The target is a DUF2383 domain-containing protein from Pseudomonadota.

Target sequence: MRNQIINEHDADVLSHIVNVCEDGKQFYQHAAQQAHNPALRQVFNEQLKARLLVINALRPEYEMRKAKPLSREQTVEGRLRELYTEVKTALVADDKEDYVLVEQLLASEDRTLIEMQEAINALSNPALSMQLNDQLTHIQQAHARMHHLKSVLKSH

Starting binder: QRMTYRERIRRRRRQRQFAEFQEEYPALQKKLKKSPKNGKNAPKVLELLAFLRAFLKQLEAELASQ

In silico complex, binder last:
């Protein structure tokens, strides 16, 4: 399972990926609690689980290298996005809240996918890069389902 | 001395998000003003906007202190 000593640069890159996934996990977790549509809740939980898989794969690698725990706290950037979303949902009628949630999650996710790809490209260990590309595929698949749901919600 | 990957990306993310929300915030205030009589939730929305404004000021101070 654990395969090799990661260098300091790669540990640094992994910590960023974990931070991004932790933000996403918490965002989807809160969004699933707010969503009215059961199909949305299911997709949000799938995205939450995808982030958790990445976190569980990478956090131990970082913590072994650094011999200290990596924070589980949401980043400032993640918290700002959630606060902004809370404001936007408070300004719309209840039947529009699901669209706002999907809209805001997709905007955050578009940026997240770019940052994860950049981070994967910055890794020096090719086996680690390959593993993370496989996990990114799962996140991209759920992302496509969210785009479909957004278009359905907009038409209704 | 060279910044780590995480330090570079964290700085870039914070600058981008600060600029994004600073641009969006006035539009949210305008939406509230345009619909004042439908605003049973106006005190709650104003509280959330005040919270967001305070958060943006804190982030601005952090970026200025490097």
């Amino acid at each position: 399972m654990r395969n090799q000593i990661i260098n300091e640069h790669d540990a640094d890159v992994l910590s960023h990926i974990v931070n991004v996934c932790e933000d996403g996990k918490q965002f989807y977790q809160h969004a699933a609690q707010q969503a009215h549509n059961p199909a949305l809740r299911q997709v949000f939980n799938e995205q939450l689980k995808a982030r958790l898989l990445v976190i569980n794969a990478l956090r131990p690698e970082y913590e072994m290298r650094k011999a200290k725990p990596l924070s589980r706290e949401q980043t400032v950037e993640g918290r700002l996005r959630e606060l902004y979303t809370e404001v936007k949902t408070a300004l719309v009628a209840d039947d529009k809240e699901d669209y706002v949630l999907v809209e805001q999650l997709l905007a955050s996710e578009d940026r997240t996918l770019i940052e994860m790809q950049e981070a994967i490209n910055a890794l020096s260990n090719p086996a680690l890069s390959m593993q993370l590309n496989d996990q990114l595929t799962h996140i991209q698949q759920a992302h496509a389902r969210m785009h479909h749901l957004k278009s359905v919600l907009k038409s209704h | 001395q060279r910044m780590t990957y995480r330090e570079r990306i964290r700085r870039r993310r914070r600058q981008r998000q600060f600029a994004e929300f600073q641009e969006e915030y006035p539009a949210l205030q305008k939406k509230l003003k345009k619909s004042p009589k439908n605003g049973k939730n106006a005190p709650k929305v104003l509280e959330l906007l005040a919270f967001l404004r305070a958060f943006l000021k804190q982030l601005e101070a952090e970026l200025a202190s490097q």

All structures and binding outcomes here are computed predictions, not measurements.

## Trial 1

With leucine in place of Tyr5 and asparagine in place of Arg14, the binder scores far below the starting design, our first baseline. Both sit in the binder's first helix, where Tyr5 covers target Val13, His16, Ala119 and Ala122, and Arg14 pairs with target Glu77. The variant has no reliable pose, but losing both ring and charge is a plausible cause.

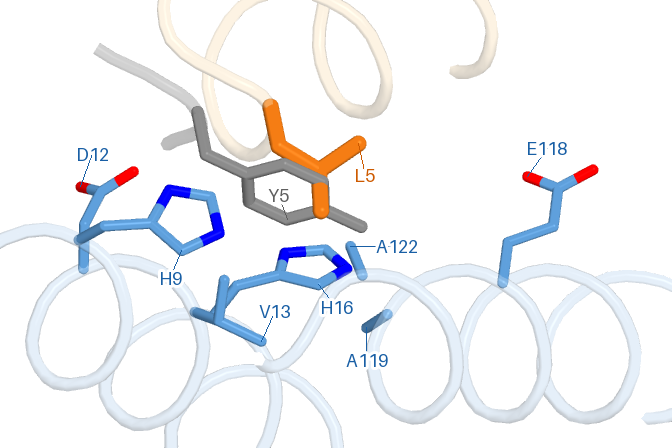
Leucine (orange) in place of Tyr5 (gray), with target residues including Val13, His16 and Ala122 in blue. Only one of the repeated predictions is pictured each time, with dashes for its possible hydrogen bonds; only those that persist from model to model count as bonds in the text.

## Trial 2

Proline in place of Arg16 and aspartate in place of Glu20 are predicted to impair binding severely. The originals form salt bridges with target Glu115 and Arg81, respectively. No dependable complex emerges; proline may disrupt the helix, and the shorter aspartate may not reach its partner.

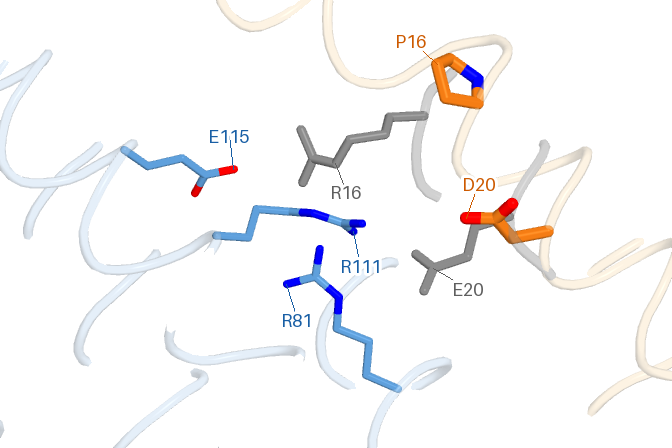
Proline and aspartate in place of Arg16 and Glu20, with target Arg81, Arg111 and Glu115.

## Trial 3

For methionine in place of Tyr5 and isoleucine in place of Leu28, the predicted effect is negative. Methionine touches target His9 and Val13 but gives up His16, Ala119 and Ala122, suggesting that a flexible chain covers this patch less well than a ring. Isoleucine keeps target Tyr84 but loses Leu91.

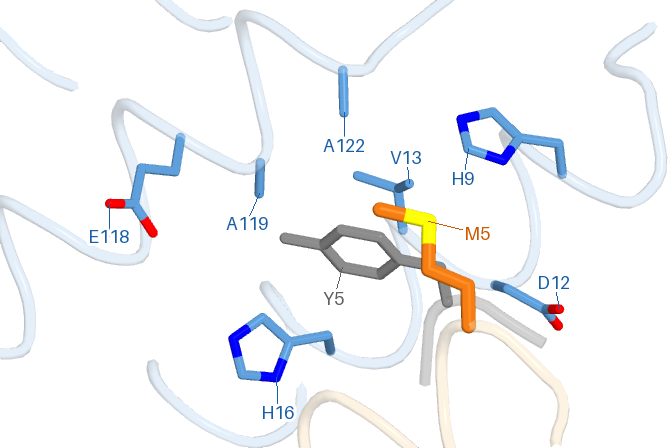
Methionine in place of Tyr5, with target His9, Val13 and His16.

## Trial 4

Lysine in place of Arg16 with arginine in place of Leu28 is expected to give a much weaker binder. There is no trustworthy pose to inspect. Lysine keeps a positive charge near target Arg111, while arginine may be a poor substitute for leucine against the target's Tyr84 and Leu91.

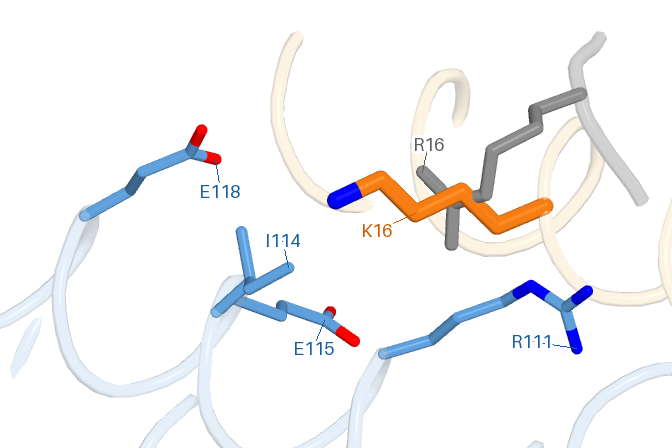
Lysine in place of Arg16, with target Arg111 and Glu115.

## Trial 5

Isoleucine in place of Arg13 and aspartate in place of Lys31 are predicted to improve binding, and both enter the baseline. Isoleucine still lies against target Glu77 and Glu115 without arginine's salt bridges to Asp23 and Glu115, so those seem dispensable. Asp31 grazes target Lys88 and Leu91, where lysine had no lasting contact. Reducing the helix's heavy positive charge may help, though neither mutation is isolated.

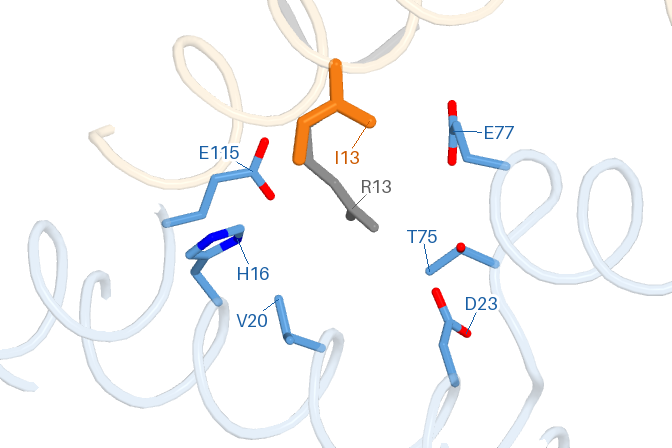
Isoleucine in place of Arg13, with target Asp23, Glu77 and Glu115.

## Trial 6

The variant with asparagine in place of both Phe21 and Asp31 scores below the baseline. Phenylalanine rests on target Leu80, Arg81 and Tyr84. Asn21 keeps Leu80 and hydrogen-bonds to Tyr84, probably a poor trade for the ring, and the binder's salt bridges to Arg81 disappear. Asn31 only brushes target Leu91.

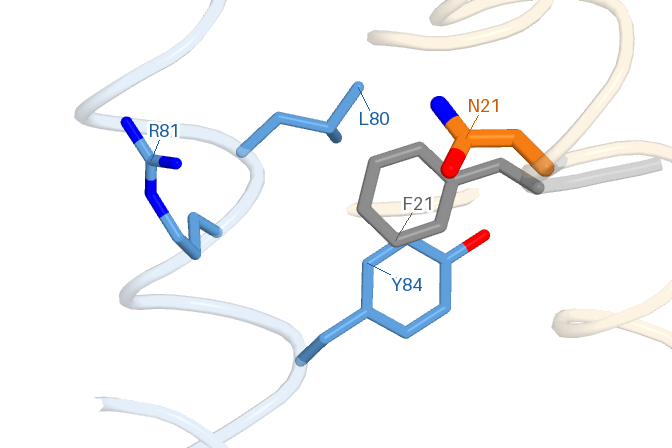
Asparagine in place of Phe21, with target Leu80, Arg81 and Tyr84.

## Trial 7

Phenylalanine in place of both Gln17 and the second helix's Leu52 is expected to make a weaker binder. Phe17 gains target Leu80 but cannot make glutamine's hydrogen bond to the Glu77 backbone, while Phe52 adds target Tyr84. Binder Phe21 loses Leu80, so the new rings may crowd it.

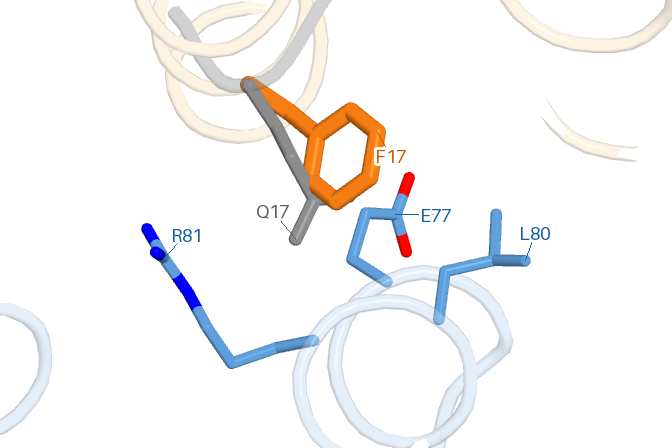
Phenylalanine in place of Gln17, with target Glu77, Leu80 and Arg81.

## Trial 8

With isoleucine in place of Tyr5 and histidine in place of Ile9, the predicted effect is negative. His9 on the binder keeps target His16 and adds a hydrogen bond to Glu115. Ile5, however, retains only its backbone bond to target Asp12, and the lost ring packing probably outweighs that gain.

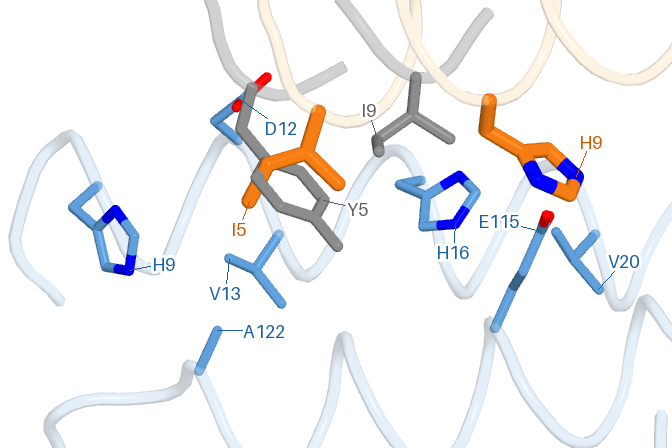
Isoleucine and histidine in place of Tyr5 and Ile9, with target Asp12, His16 and Glu115.

## Trial 9

Threonine in place of Arg10 and leucine in place of Phe21 are predicted to impair binding. Threonine drops the salt bridge to target Glu77. Leucine reaches target Leu80 but not Arg81 or Tyr84, hinting that hydrophobicity alone is insufficient here.

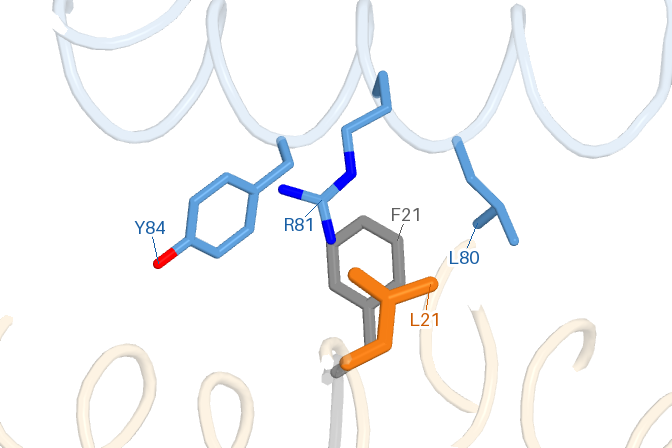
Leucine in place of Phe21, with target Leu80, Arg81 and Tyr84.

## Trial 10

Asparagine in place of Glu20, glutamate in place of Leu32, serine in place of Val45 and phenylalanine in place of Leu52 together score far below the baseline. No pose is convincing, so explanations are tentative. The charge pairing with target Arg81 is removed, polar groups replace nonpolar ones near target Val87 and Leu91, and bulk is added beside Leu80.

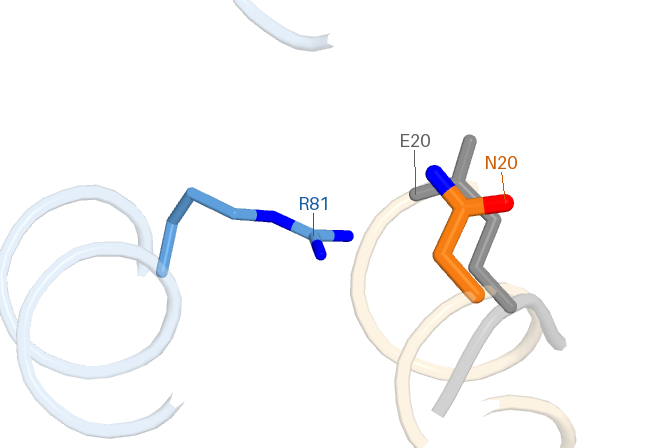
Asparagine in place of Glu20, with target Arg81 and the variant overlaid on the earlier design's pose.

## Trial 11

With phenylalanine in place of Tyr5, aspartate in place of Gln17, asparagine in place of Phe21 and glutamine in place of Leu48, this is expected to be a far weaker binder. Phe5 preserves most of tyrosine's contacts. Asp17 loses target Glu77, Asn21 loses Leu80 and Arg81, and Gln48 loses Leu83, so these polar replacements are the likelier cause.

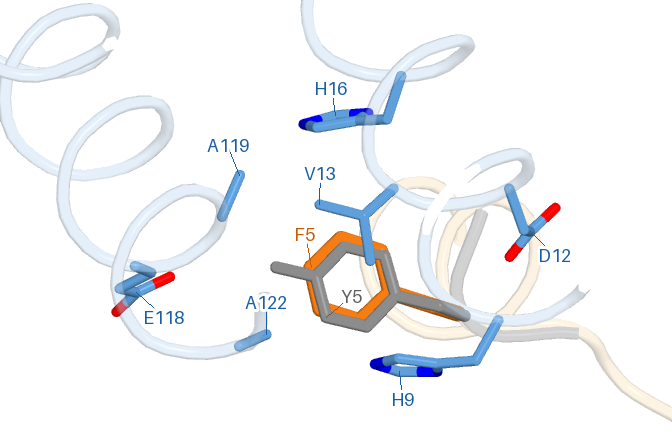
Phenylalanine in place of Tyr5, with target Val13, His16 and Ala122.

## Trial 12

For lysine in place of Arg14 and arginine in place of the loop's Ser35, the predicted effect is strongly negative. Lysine touches target Glu77 without the salt bridge, while arginine keeps serine's contacts with target Leu91. Binder Phe21 and Glu24 also let go of target Arg81, but the contacts only partly explain so large a drop.

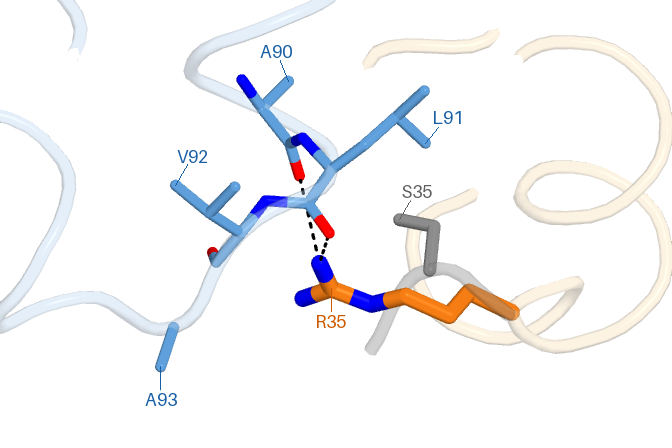
Arginine in place of Ser35, with target Leu91 and Val92 and the old binder overlaid on the new pose.

## Trial 13

Lysine in place of Gln17 with isoleucine in place of Leu48 scores below the baseline. Isoleucine keeps target Leu83 and Val87 and adds Glu86. Despite its complementary charge, lysine hardly meets target Glu77, and losing glutamine's bond to that backbone seems the likelier cost.

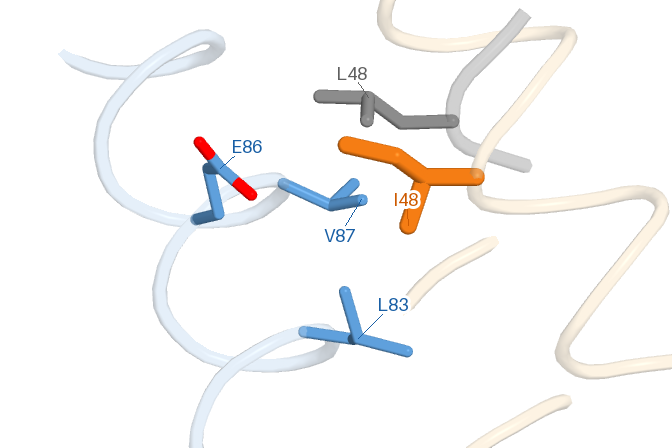
Isoleucine in place of Leu48, with target Leu83, Glu86 and Val87.

## Trial 14

Glutamine in place of Ile9, glutamate in place of Arg16, asparagine in place of Glu24 and tyrosine in place of Leu59 are predicted to improve binding, and all join the baseline. Arg16 paired with target Glu115 but sat near the like-charged Arg111; glutamate forms a salt bridge with Arg111 instead. That is an appealing explanation, though not tested alone. Gln9 stays on target His16, Asn24 trades a salt bridge with target Arg81 for a hydrogen bond to Tyr84, and Tyr59 has no persistent contact.

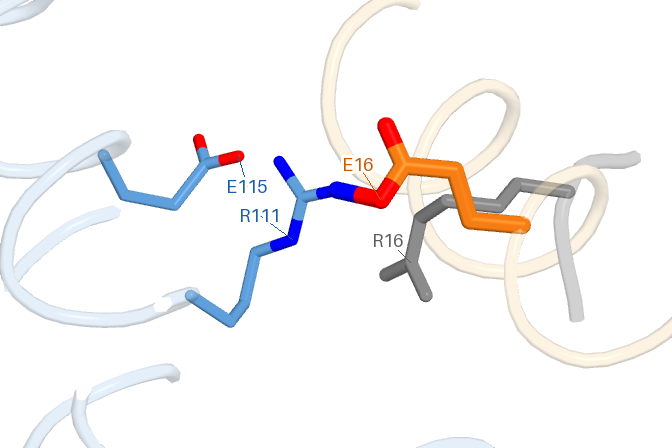
Glutamate in place of Arg16, with target Arg111 and Glu115.

## Trial 15

Serine in place of Arg6 and alanine in place of Phe21 yield what is expected to be a weaker binder. Serine adds a hydrogen bond to target Asp12 but leaves Ser15 and His16. Alanine loses all of the ring's packing on target Leu80, Arg81 and Tyr84, probably the larger cost.

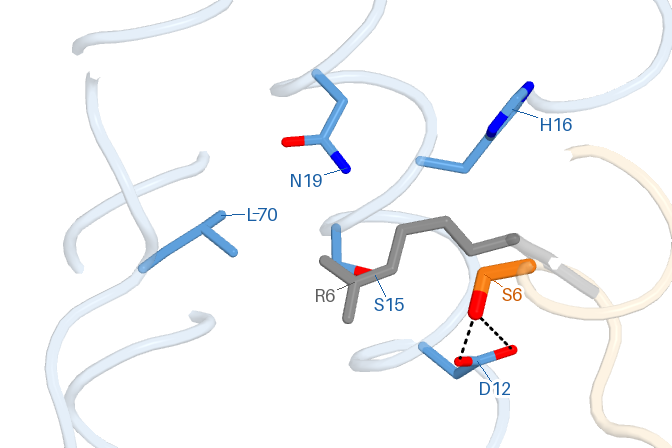
Serine in place of Arg6, with target Asp12, Ser15 and His16.

## Trial 16

Tyrosine in place of each of Glu16, Phe21 and Leu49, plus isoleucine in place of Leu52, is predicted to impair binding greatly. Without a credible pose, the cause is uncertain. The charge partner for target Arg111 is gone, and the other mutations may fit poorly along target Leu80, Tyr84 and Val87.

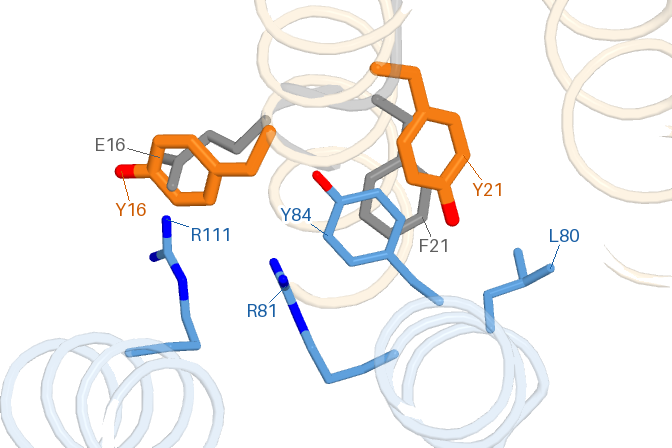
Tyrosines in place of Phe21 and Glu16, overlaid on the earlier design's pose with target Leu80, Arg81, Tyr84 and Arg111.

## Trial 17

With phenylalanine in place of Tyr5 and isoleucine in place of Phe51, the design scores above the baseline and replaces it. Phe5 loses the hydrogen bond to the target's Ala119 backbone but packs on Val13, His16, Glu118, Ala119 and Ala122, suggesting the ring matters more than the hydroxyl. Ile51 keeps target Leu83 and releases Leu80, while binder Gln9 gains hydrogen bonds to target Glu115 and Glu118. Either mutation could be responsible, and Phe5 did not rescue trial 11.

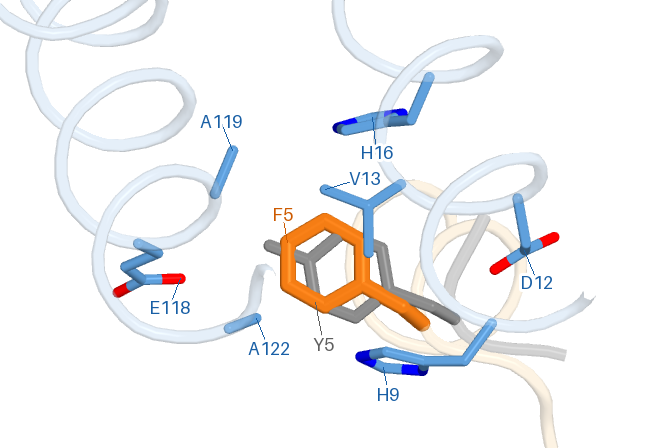
Phenylalanine in place of Tyr5, with target His16, Glu118, Ala119 and Ala122.

## Trial 18

Methionine in place of both Gln17 and Asn24 has a strongly negative predicted effect. The methionines touch target Glu77, Leu80 and Tyr84, but the hydrogen bonds to the Glu77 backbone and Tyr84 vanish, and binder Leu28 leaves target Leu91. Nonpolar packing apparently does not make up for these losses.

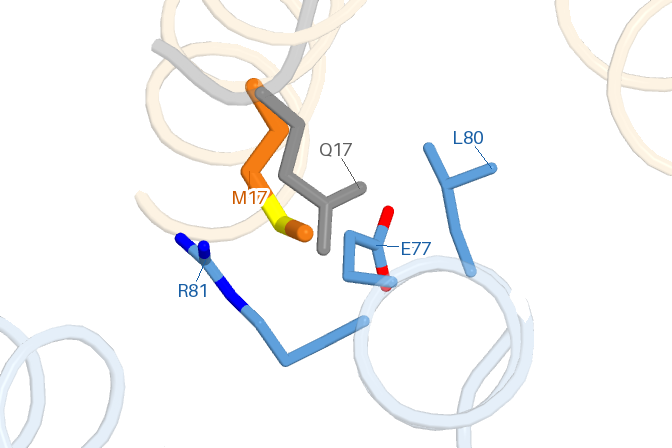
Methionine in place of Gln17, with target Glu77, Leu80 and Arg81.

## What the predictions favor

The best design is the one from trial 17, which also carries the mutations of trials 5 and 14 and is expected to bind far more strongly than the start.

Final binder: QRMTFRERQRRRIRQEQFAEFQENYPALQKDLKKSPKNGKNAPKVLELLAILRAFLKQYEAELASQ

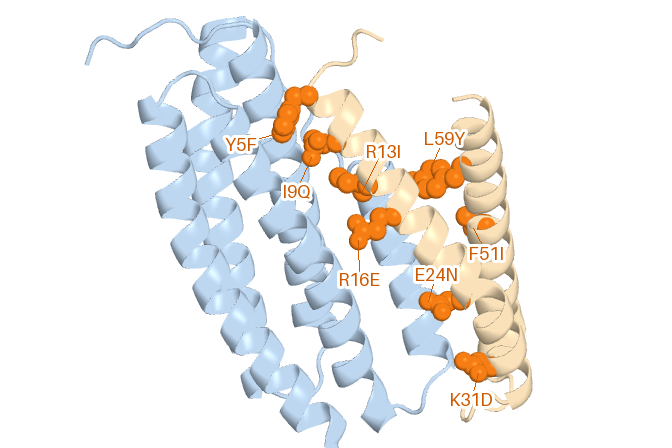
The final complex, with the target pale blue, the binder pale orange and side chains that differ from the start as orange spheres.

Since mutations always came in groups, individual preferences are inferences. The predictions favor an aromatic ring at binder position 5, over target Val13, His16, Ala119 and Ala122, and phenylalanine at 21, against target Leu80, Arg81 and Tyr84. Nonpolar side chains at binder positions 28, 32, 45, 48, 49, 51, 52 and 55 cover the target's stripe from Leu80 to Leu91.

Around these, the favored design matches polar partners. Binder Arg10 and Arg14 pair with target Glu77, whose backbone bonds to binder Gln17. Binder Glu16 and Glu20 meet target Arg111 and Arg81, and binder Asn24 bonds to target Tyr84. Isoleucine suffices at binder position 13.

The predictions argue against removing either ring, replacing Gln17, putting proline in the first helix, placing positive charge beside target Arg111, or making the binder's nonpolar face more polar.